Substitutions in a minibinder against ribosomal protein bL9

The starting design is a helical minibinder of 71 residues with no reliably modeled position on its target, large ribosomal subunit protein bL9. All structures here are computed, so every effect on binding is a prediction rather than a measurement.

Target: MAKRVKVVLNETINKLGFTGDLVEVAPGYARNYLIPKGLGVVATPGILRQVEQRRLKELERLKAEKDAAEARKVALETIGRFVIKKQVGEAEAIFGTVTTQEVADAVEAATNQSLDRRGISLPDIHKTGFYQAQIKLHPEVIATVEVQVAPL

Starting design: SRFRREMTRFFRRFLSPPLFAEFRRRLDSADPDRYRKLKGFLAAAYRVLYVRLSLADAAEFRRFYFALDDQ

Predicted complex (target, then binder):
């Protein structure tokens, strides 16, 4: 038969597609392999409508997540600067370094926004001064803020 | 090469600027393992992008993705 069948995959199959993909395959491949082994289901009109509604809902969820991250970015960049107080030795040197957790804590104190320190990028800080930090709020949203390292 | 140009043009249409910059960095790397690492990055991106791609674009994504095994 020359006609192809639409199948929704239940799992990732090499050279074919990922879990949840709608793919077109030969009818024999669907009938004799994918369906009997539980690897996919025929994309009936009902299944296609269900997949489309699920896609639209997930799109809305992803957009809401990104929009929330953009709003957080605006809030952080409007404040613009966060102060971290450190004990200072000679020549403006601080005891130790400034950690990403300290930046997360300073931002939370000023904004009530909880940050994951693993999304914060800092230079290596050993003196008082002004530095830039990058805060990843979402894979596509990065806030840039200033960190002022000041004496106690 | 023509493959790299076509793939780059395709992904420029769909990856956000920060993700496209990461795609370029990995593609242009001198790392002998760069294509395996690039596939890992693209697989993660696909999980987010799939809901935005048309059927044809998803198929083209998969075509480029699996063709990296041959590079």
């Amino acid at each position: 038969m020359a006609k192809r069948v639409k199948v929704v995959l239940n799992e990732t199959i090499n050279k074919l597609g990922f879990t949840g993909d709608l793919v077109e395959v030969a009818p024999g491949y669907a009938r004799n392999y994918l369906i009997p082994k539980g690897l996919g289901v025929v994309a009936t009109p009902g299944i296609l409508r269900q997949v489309e509604q699920r896609r639209l809902k997930e799109l809305e969820r992803l957009k809401a997540e990104k929009d929330a991250a953009e709003a957080r970015k605006v809030a952080l960049e409007t404040i613009g600067r966060f102060v971290i107080k450190k004990q200072v030795g000679e020549a403006e040197a601080i005891f130790g370094t400034v950690t990403t957790q300290e930046v997360a804590d300073a931002v939370e104190a000023a904004t009530n926004q909880s940050l994951d320190r693993r999304g914060i990028s800092l230079p290596d800080i050993h003196k008082t001064g002004f530095y830039q930090a990058q805060i990843k709020l979402h894979p596509e949203v990065i806030a840039t803020v200033e960190v002022q390292v000041a004496p106690l | 090469s023509r493959f790299r140009r076509e793939m780059t043009r395709f992904f420029r249409r769909f990856l956000s600027p920060p993700l496209f910059a990461e795609f370029r960095r990995r593609l242009d790397s001198a790392d002998p393992d760069r294509y395996r690492k690039l596939k890992g990055f693209l697989a993660a991106a696909y999980r987010v992008l799939y809901v935005r791609l048309s059927l044809a674009d998803a198929a083209e994504f998969r075509r480029f993705y699996f063709a990296l095994d041959d590079q």

Each variant is built on the best design so far, the incumbent, and compared with it. Substitutions always refer to the binder.

The first variant changes Leu55 to Phe in helix 4, where the uncertain pose leaves the leucine's contacts unknown. The calculation favors it, and it becomes the incumbent. Phe55 lies against target strand residues Leu22, Val23 and Glu24, and its broad ring probably helps anchor the binder.

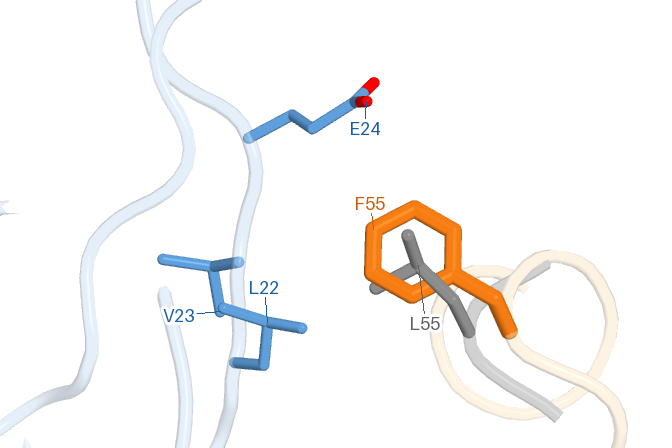
Leu55 to Phe beside target Leu22, Val23 and Glu24, with the old side chain gray, the new one orange and target residues blue. Only one of the repeated predictions is pictured each time, with dashes for its possible hydrogen bonds; the description keeps to bonds found in a majority of the models.

Ala58 to Thr alters a helix 4 residue with no consistent target contact. Computed binding goes down, and the pose becomes uncertain. Contacts offer no explanation, though threonine generally suits helices less well than alanine.

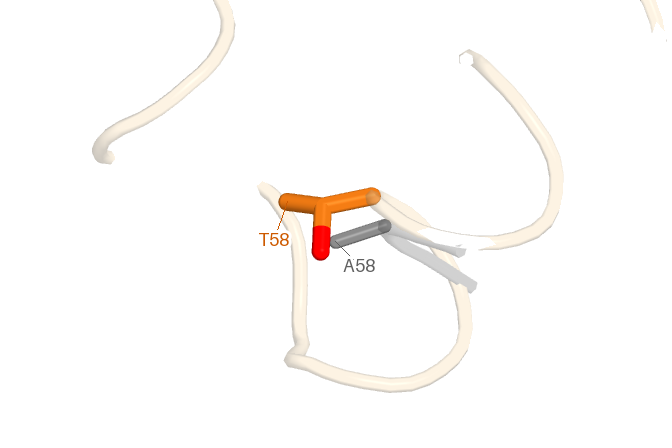
Ala58 to Thr, with no target residue near enough to draw.

Leu53 to Val changes a loop residue that grazes target Arg55. The substitution is predicted to weaken binding, and no dependable pose emerges. So slight a contact hardly explains this; the leucine may support the loop's shape.

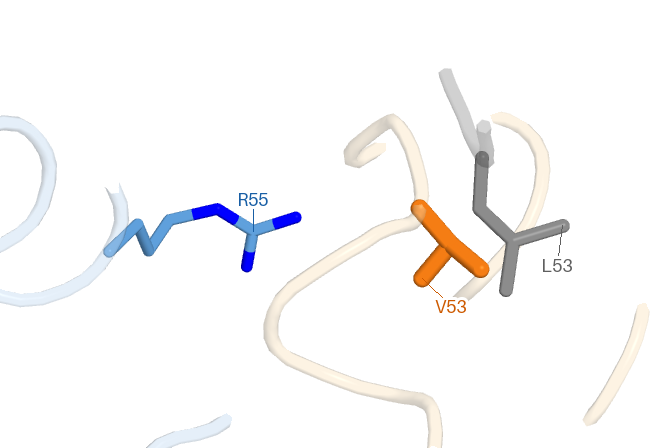
Leu53 to Val near target Arg55.

In helix 3, Arg47 to Val replaces a side chain that forms a salt bridge with target Glu58 while lying near the like charge of target Arg61. Predicted affinity falls sharply, and the binder has no settled placement. The bridge, or arginine's reach, apparently outweighs any repulsion.

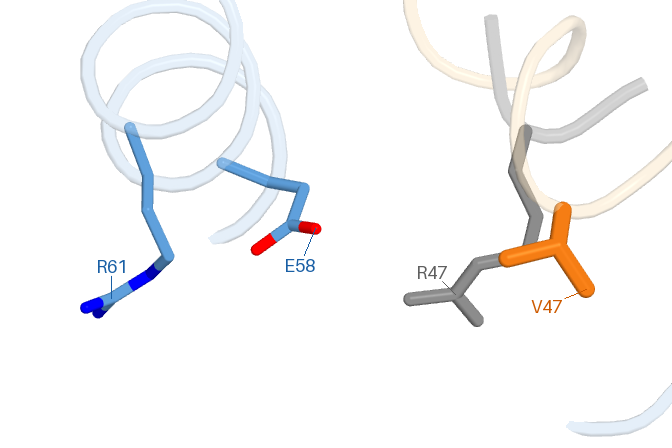
Arg47 to Val with target Glu58 and Arg61.

Next door, Val48 to Leu lengthens a residue that only brushes target Glu140. Computed binding goes up, and the substitution is kept. Leu48 rests against target Pro139, suggesting that the added length reaches useful nonpolar surface. Binder Val51 also gains contact with target Arg55, while binder Phe66 loses a backbone hydrogen bond to target Lys15.

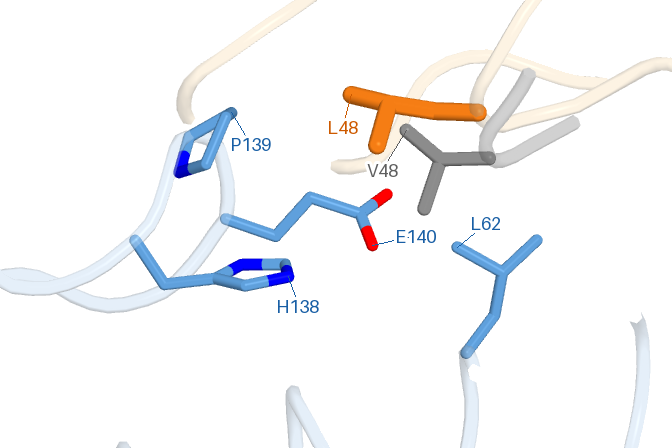
Val48 to Leu with target Leu62, His138, Pro139 and Glu140.

Tyr46 to Met and Val51 to Trp come together in helix 3. The tyrosine contacts target Phe18 and hydrogen-bonds to target Asp21; the valine lies against target Arg55, Glu58 and Leu59, with a backbone hydrogen bond to that arginine. The pair is strongly disfavored by the calculation and yields no reliable pose. Losing the hydroxyl or adding a bulky indole could be responsible, but the effects cannot be separated.

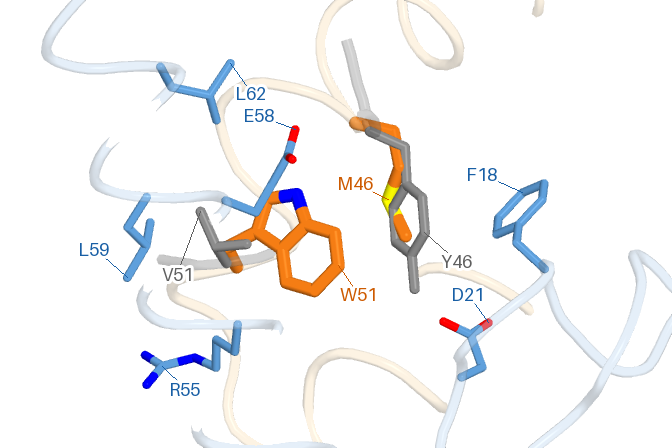
Tyr46 to Met and Val51 to Trp with target Phe18, Asp21, Arg55, Glu58, Leu59 and Leu62.

Arg62 to Tyr, in helix 4, replaces a residue that makes a salt bridge with target Asp21 and a hydrogen bond to the backbone of target Leu16. Predicted affinity falls steeply, and the placement turns uncertain. A neutral ring probably cannot serve both partners as arginine does.

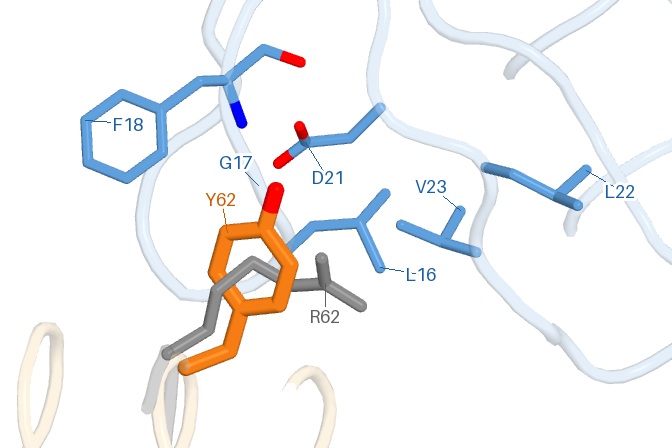
Arg62 to Tyr, laid onto the earlier design's pose, with target Leu16 through Phe18 and Asp21 through Val23.

Val51 to Pro returns to the residue facing target Arg55, Glu58 and Leu59. It is predicted to strengthen binding and is carried forward. Pro51 keeps the backbone hydrogen bond and nestles against target Glu58, Leu59 and Leu62, while binder Arg62 packs less against target Asp21. The compact ring may fit this helical surface better than valine, or stiffen the binder's backbone.

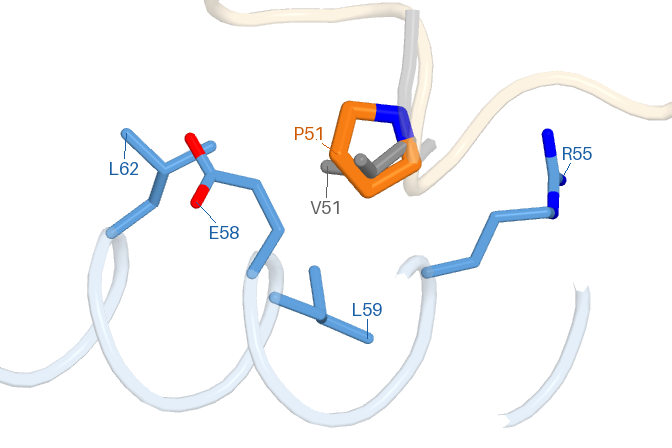
Val51 to Pro with target Arg55, Glu58, Leu59 and Leu62.

Tyr46 to Val is paired with Asp69 to Gln in helix 4. The tyrosine engages target Phe18 and Asp21, and the aspartate forms a salt bridge with target Lys15. Computed binding goes down. Val46 touches only the phenylalanine, and Gln69 meets the lysine without pairing charges. Binder Tyr50 picks up target Phe18 and a hydrogen bond to target Asp21, and binder Arg47 pairs with target Glu65, but binder Leu19 leaves target Pro139. The gains apparently fall short, though neither substitution can be blamed alone.

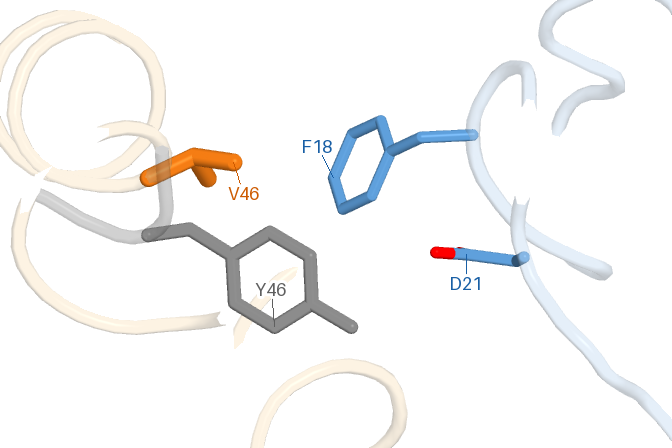
Tyr46 to Val with target Phe18 and Asp21.

Arg52 to Asn changes a helix 3 residue that lies against target Leu59 and bridges to target Glu140. The calculation disfavors it. Asn52 retains the leucine contact only, pointing to the lost charge pair as the likely cost.

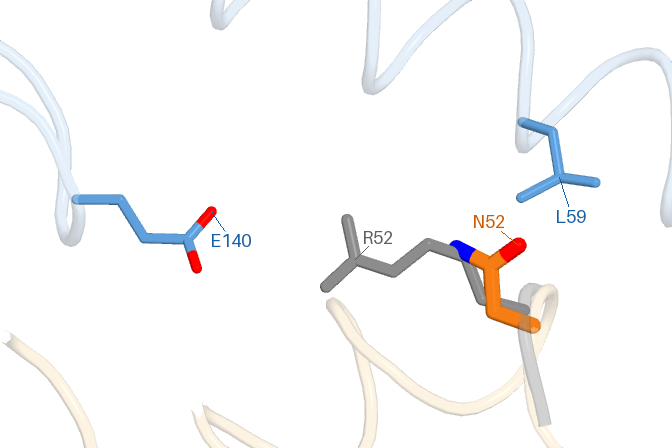
Arg52 to Asn with target Leu59 and Glu140.

Pro51 to Arg replaces the ring seated on target Glu58, Leu59 and Leu62. The variant is predicted to weaken binding greatly, and its pose is unresolved. A positive charge may be unwelcome so near target Arg54 and Arg55.

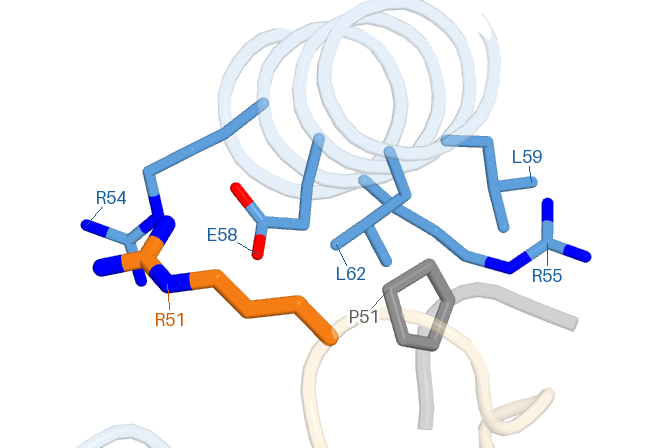
Pro51 to Arg with target Arg54, Arg55, Glu58, Leu59 and Leu62.

Arg62 to Leu revisits the residue linking target Asp21 and the Leu16 backbone, which now also touches target Phe18. Predicted affinity falls a long way. Leu62 keeps only the phenylalanine contact, while binder Phe55 loses target Glu24 and binder Phe66 loses target Gly17. Together with the tyrosine result, this suggests that packing cannot replace arginine's polar bonds.

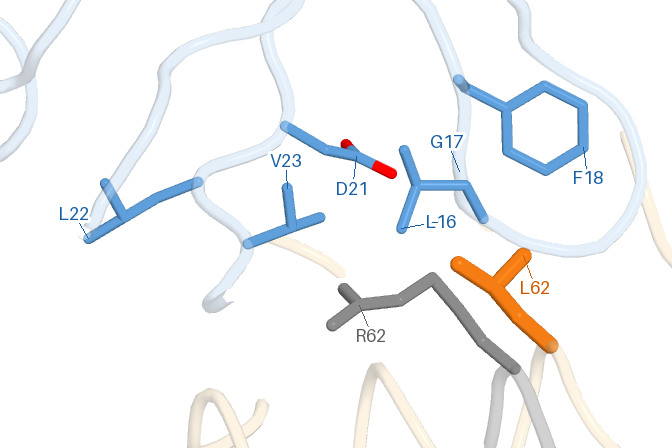
Arg62 to Leu with target Leu16 through Phe18 and Asp21 through Val23.

In helix 2, Pro18 to Gln changes a residue resting on target Glu140. Computed binding goes down markedly. Gln18 only skims target Pro139, Glu140 and Ile142, so proline's snug fit, or its shaping of the helix start, probably matters.

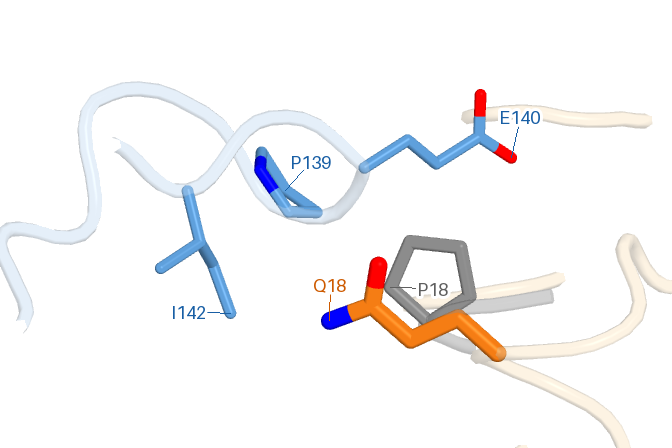
Pro18 to Gln with target Pro139, Glu140 and Ile142.

Pro51 to Tyr puts an aromatic ring where proline meets target Glu58, Leu59 and Leu62. Predicted affinity is essentially unchanged, and proline stays. Tyr51 preserves the backbone hydrogen bond and trades packing on target Leu62 for target Arg55. Size alone therefore seems an unlikely reason for the arginine result here.

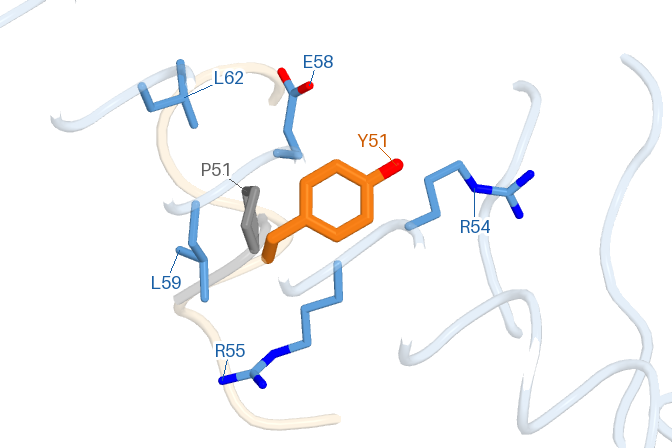
Pro51 to Tyr with target Arg54, Arg55, Glu58, Leu59 and Leu62.

Arg25 to Ala shortens a helix 2 residue with no persistent target contact. The variant is favored by the calculation and becomes the incumbent. Ala25 makes no steady contact either, but binder Glu22 gains a salt bridge with target Lys136. The arginine may have competed for that glutamate or repelled the lysine.

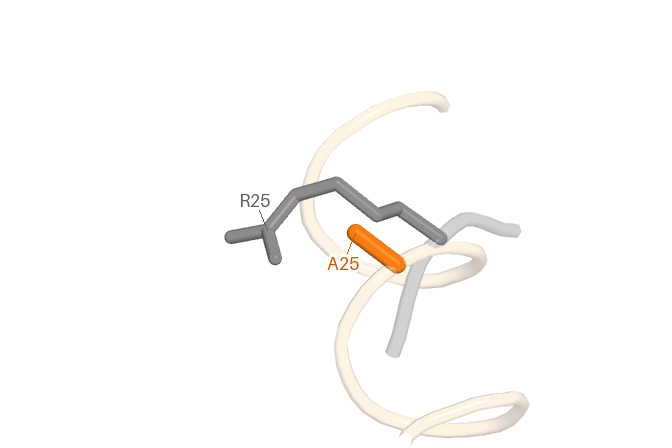
Arg25 to Ala, with no target residue within drawing range.

Tyr50 to Lys in helix 3 accompanies Tyr65 to His in helix 4; the tyrosines touch target Asp21 and Phe18, respectively. Predicted affinity rises, and both are kept. Lys50 adds a salt bridge with that aspartate and a hydrogen bond to the target's Gly20 backbone, while His65 stays on the phenylalanine. Binder Leu48 gains packing against target Glu140, and binder Phe66 against target Phe18. The lysine's bonds are a plausible cause, but neither substitution is tested alone.

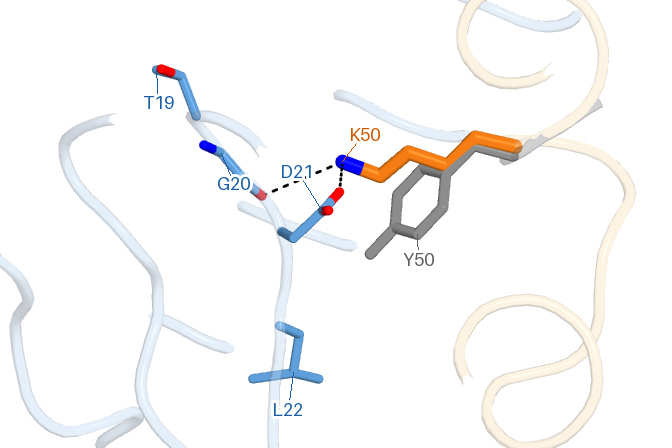
Tyr50 to Lys with target Thr19, Gly20, Asp21 and Leu22.

This variant is the best overall, with a confidently modeled interface and predicted binding far stronger than at the start. It carries Ala25, Leu48, Lys50, Pro51, Phe55 and His65.

Final design: SRFRREMTRFFRRFLSPPLFAEFRARLDSADPDRYRKLKGFLAAAYRLLKPRLSFADAAEFRRFHFALDDQ

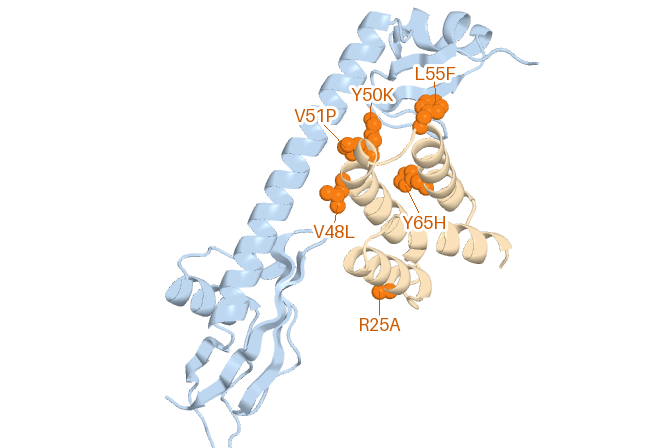
The final complex, target pale blue and binder pale orange, with side chains that differ from the start as orange spheres.

The predictions favor a binder that surrounds target Asp21 with positive charge and hydrogen-bond donors, here Arg62, Lys50 and Tyr46. Target Phe18 takes largely aromatic company from binder Tyr46, His65 and Phe66, with Phe66 also covering the adjoining loop and binder Asp70 pairing with target Lys15. The target strand from Leu22 to Glu24 prefers phenylalanine to leucine at binder position 55.

On the target helix around Leu59, the predictions favor a neutral ring, proline or tyrosine, at binder position 51. The target loop at Pro139 and Glu140 suits close nonpolar packing from binder Pro18, Leu19 and Leu48, with a hydrogen bond from Ser16 and a salt bridge from Arg52. Nearby, target Lys136 pairs with binder Glu22, aided apparently by alanine at 25.

The calculations argue against arginine at binder position 51, glutamine at 18, and neutral replacements for Arg62, Arg52 or Arg47, although Arg47 is not among the final contacts. They also disfavor Thr58 and Val53, so binder positions with little or no target contact are not free to change at will.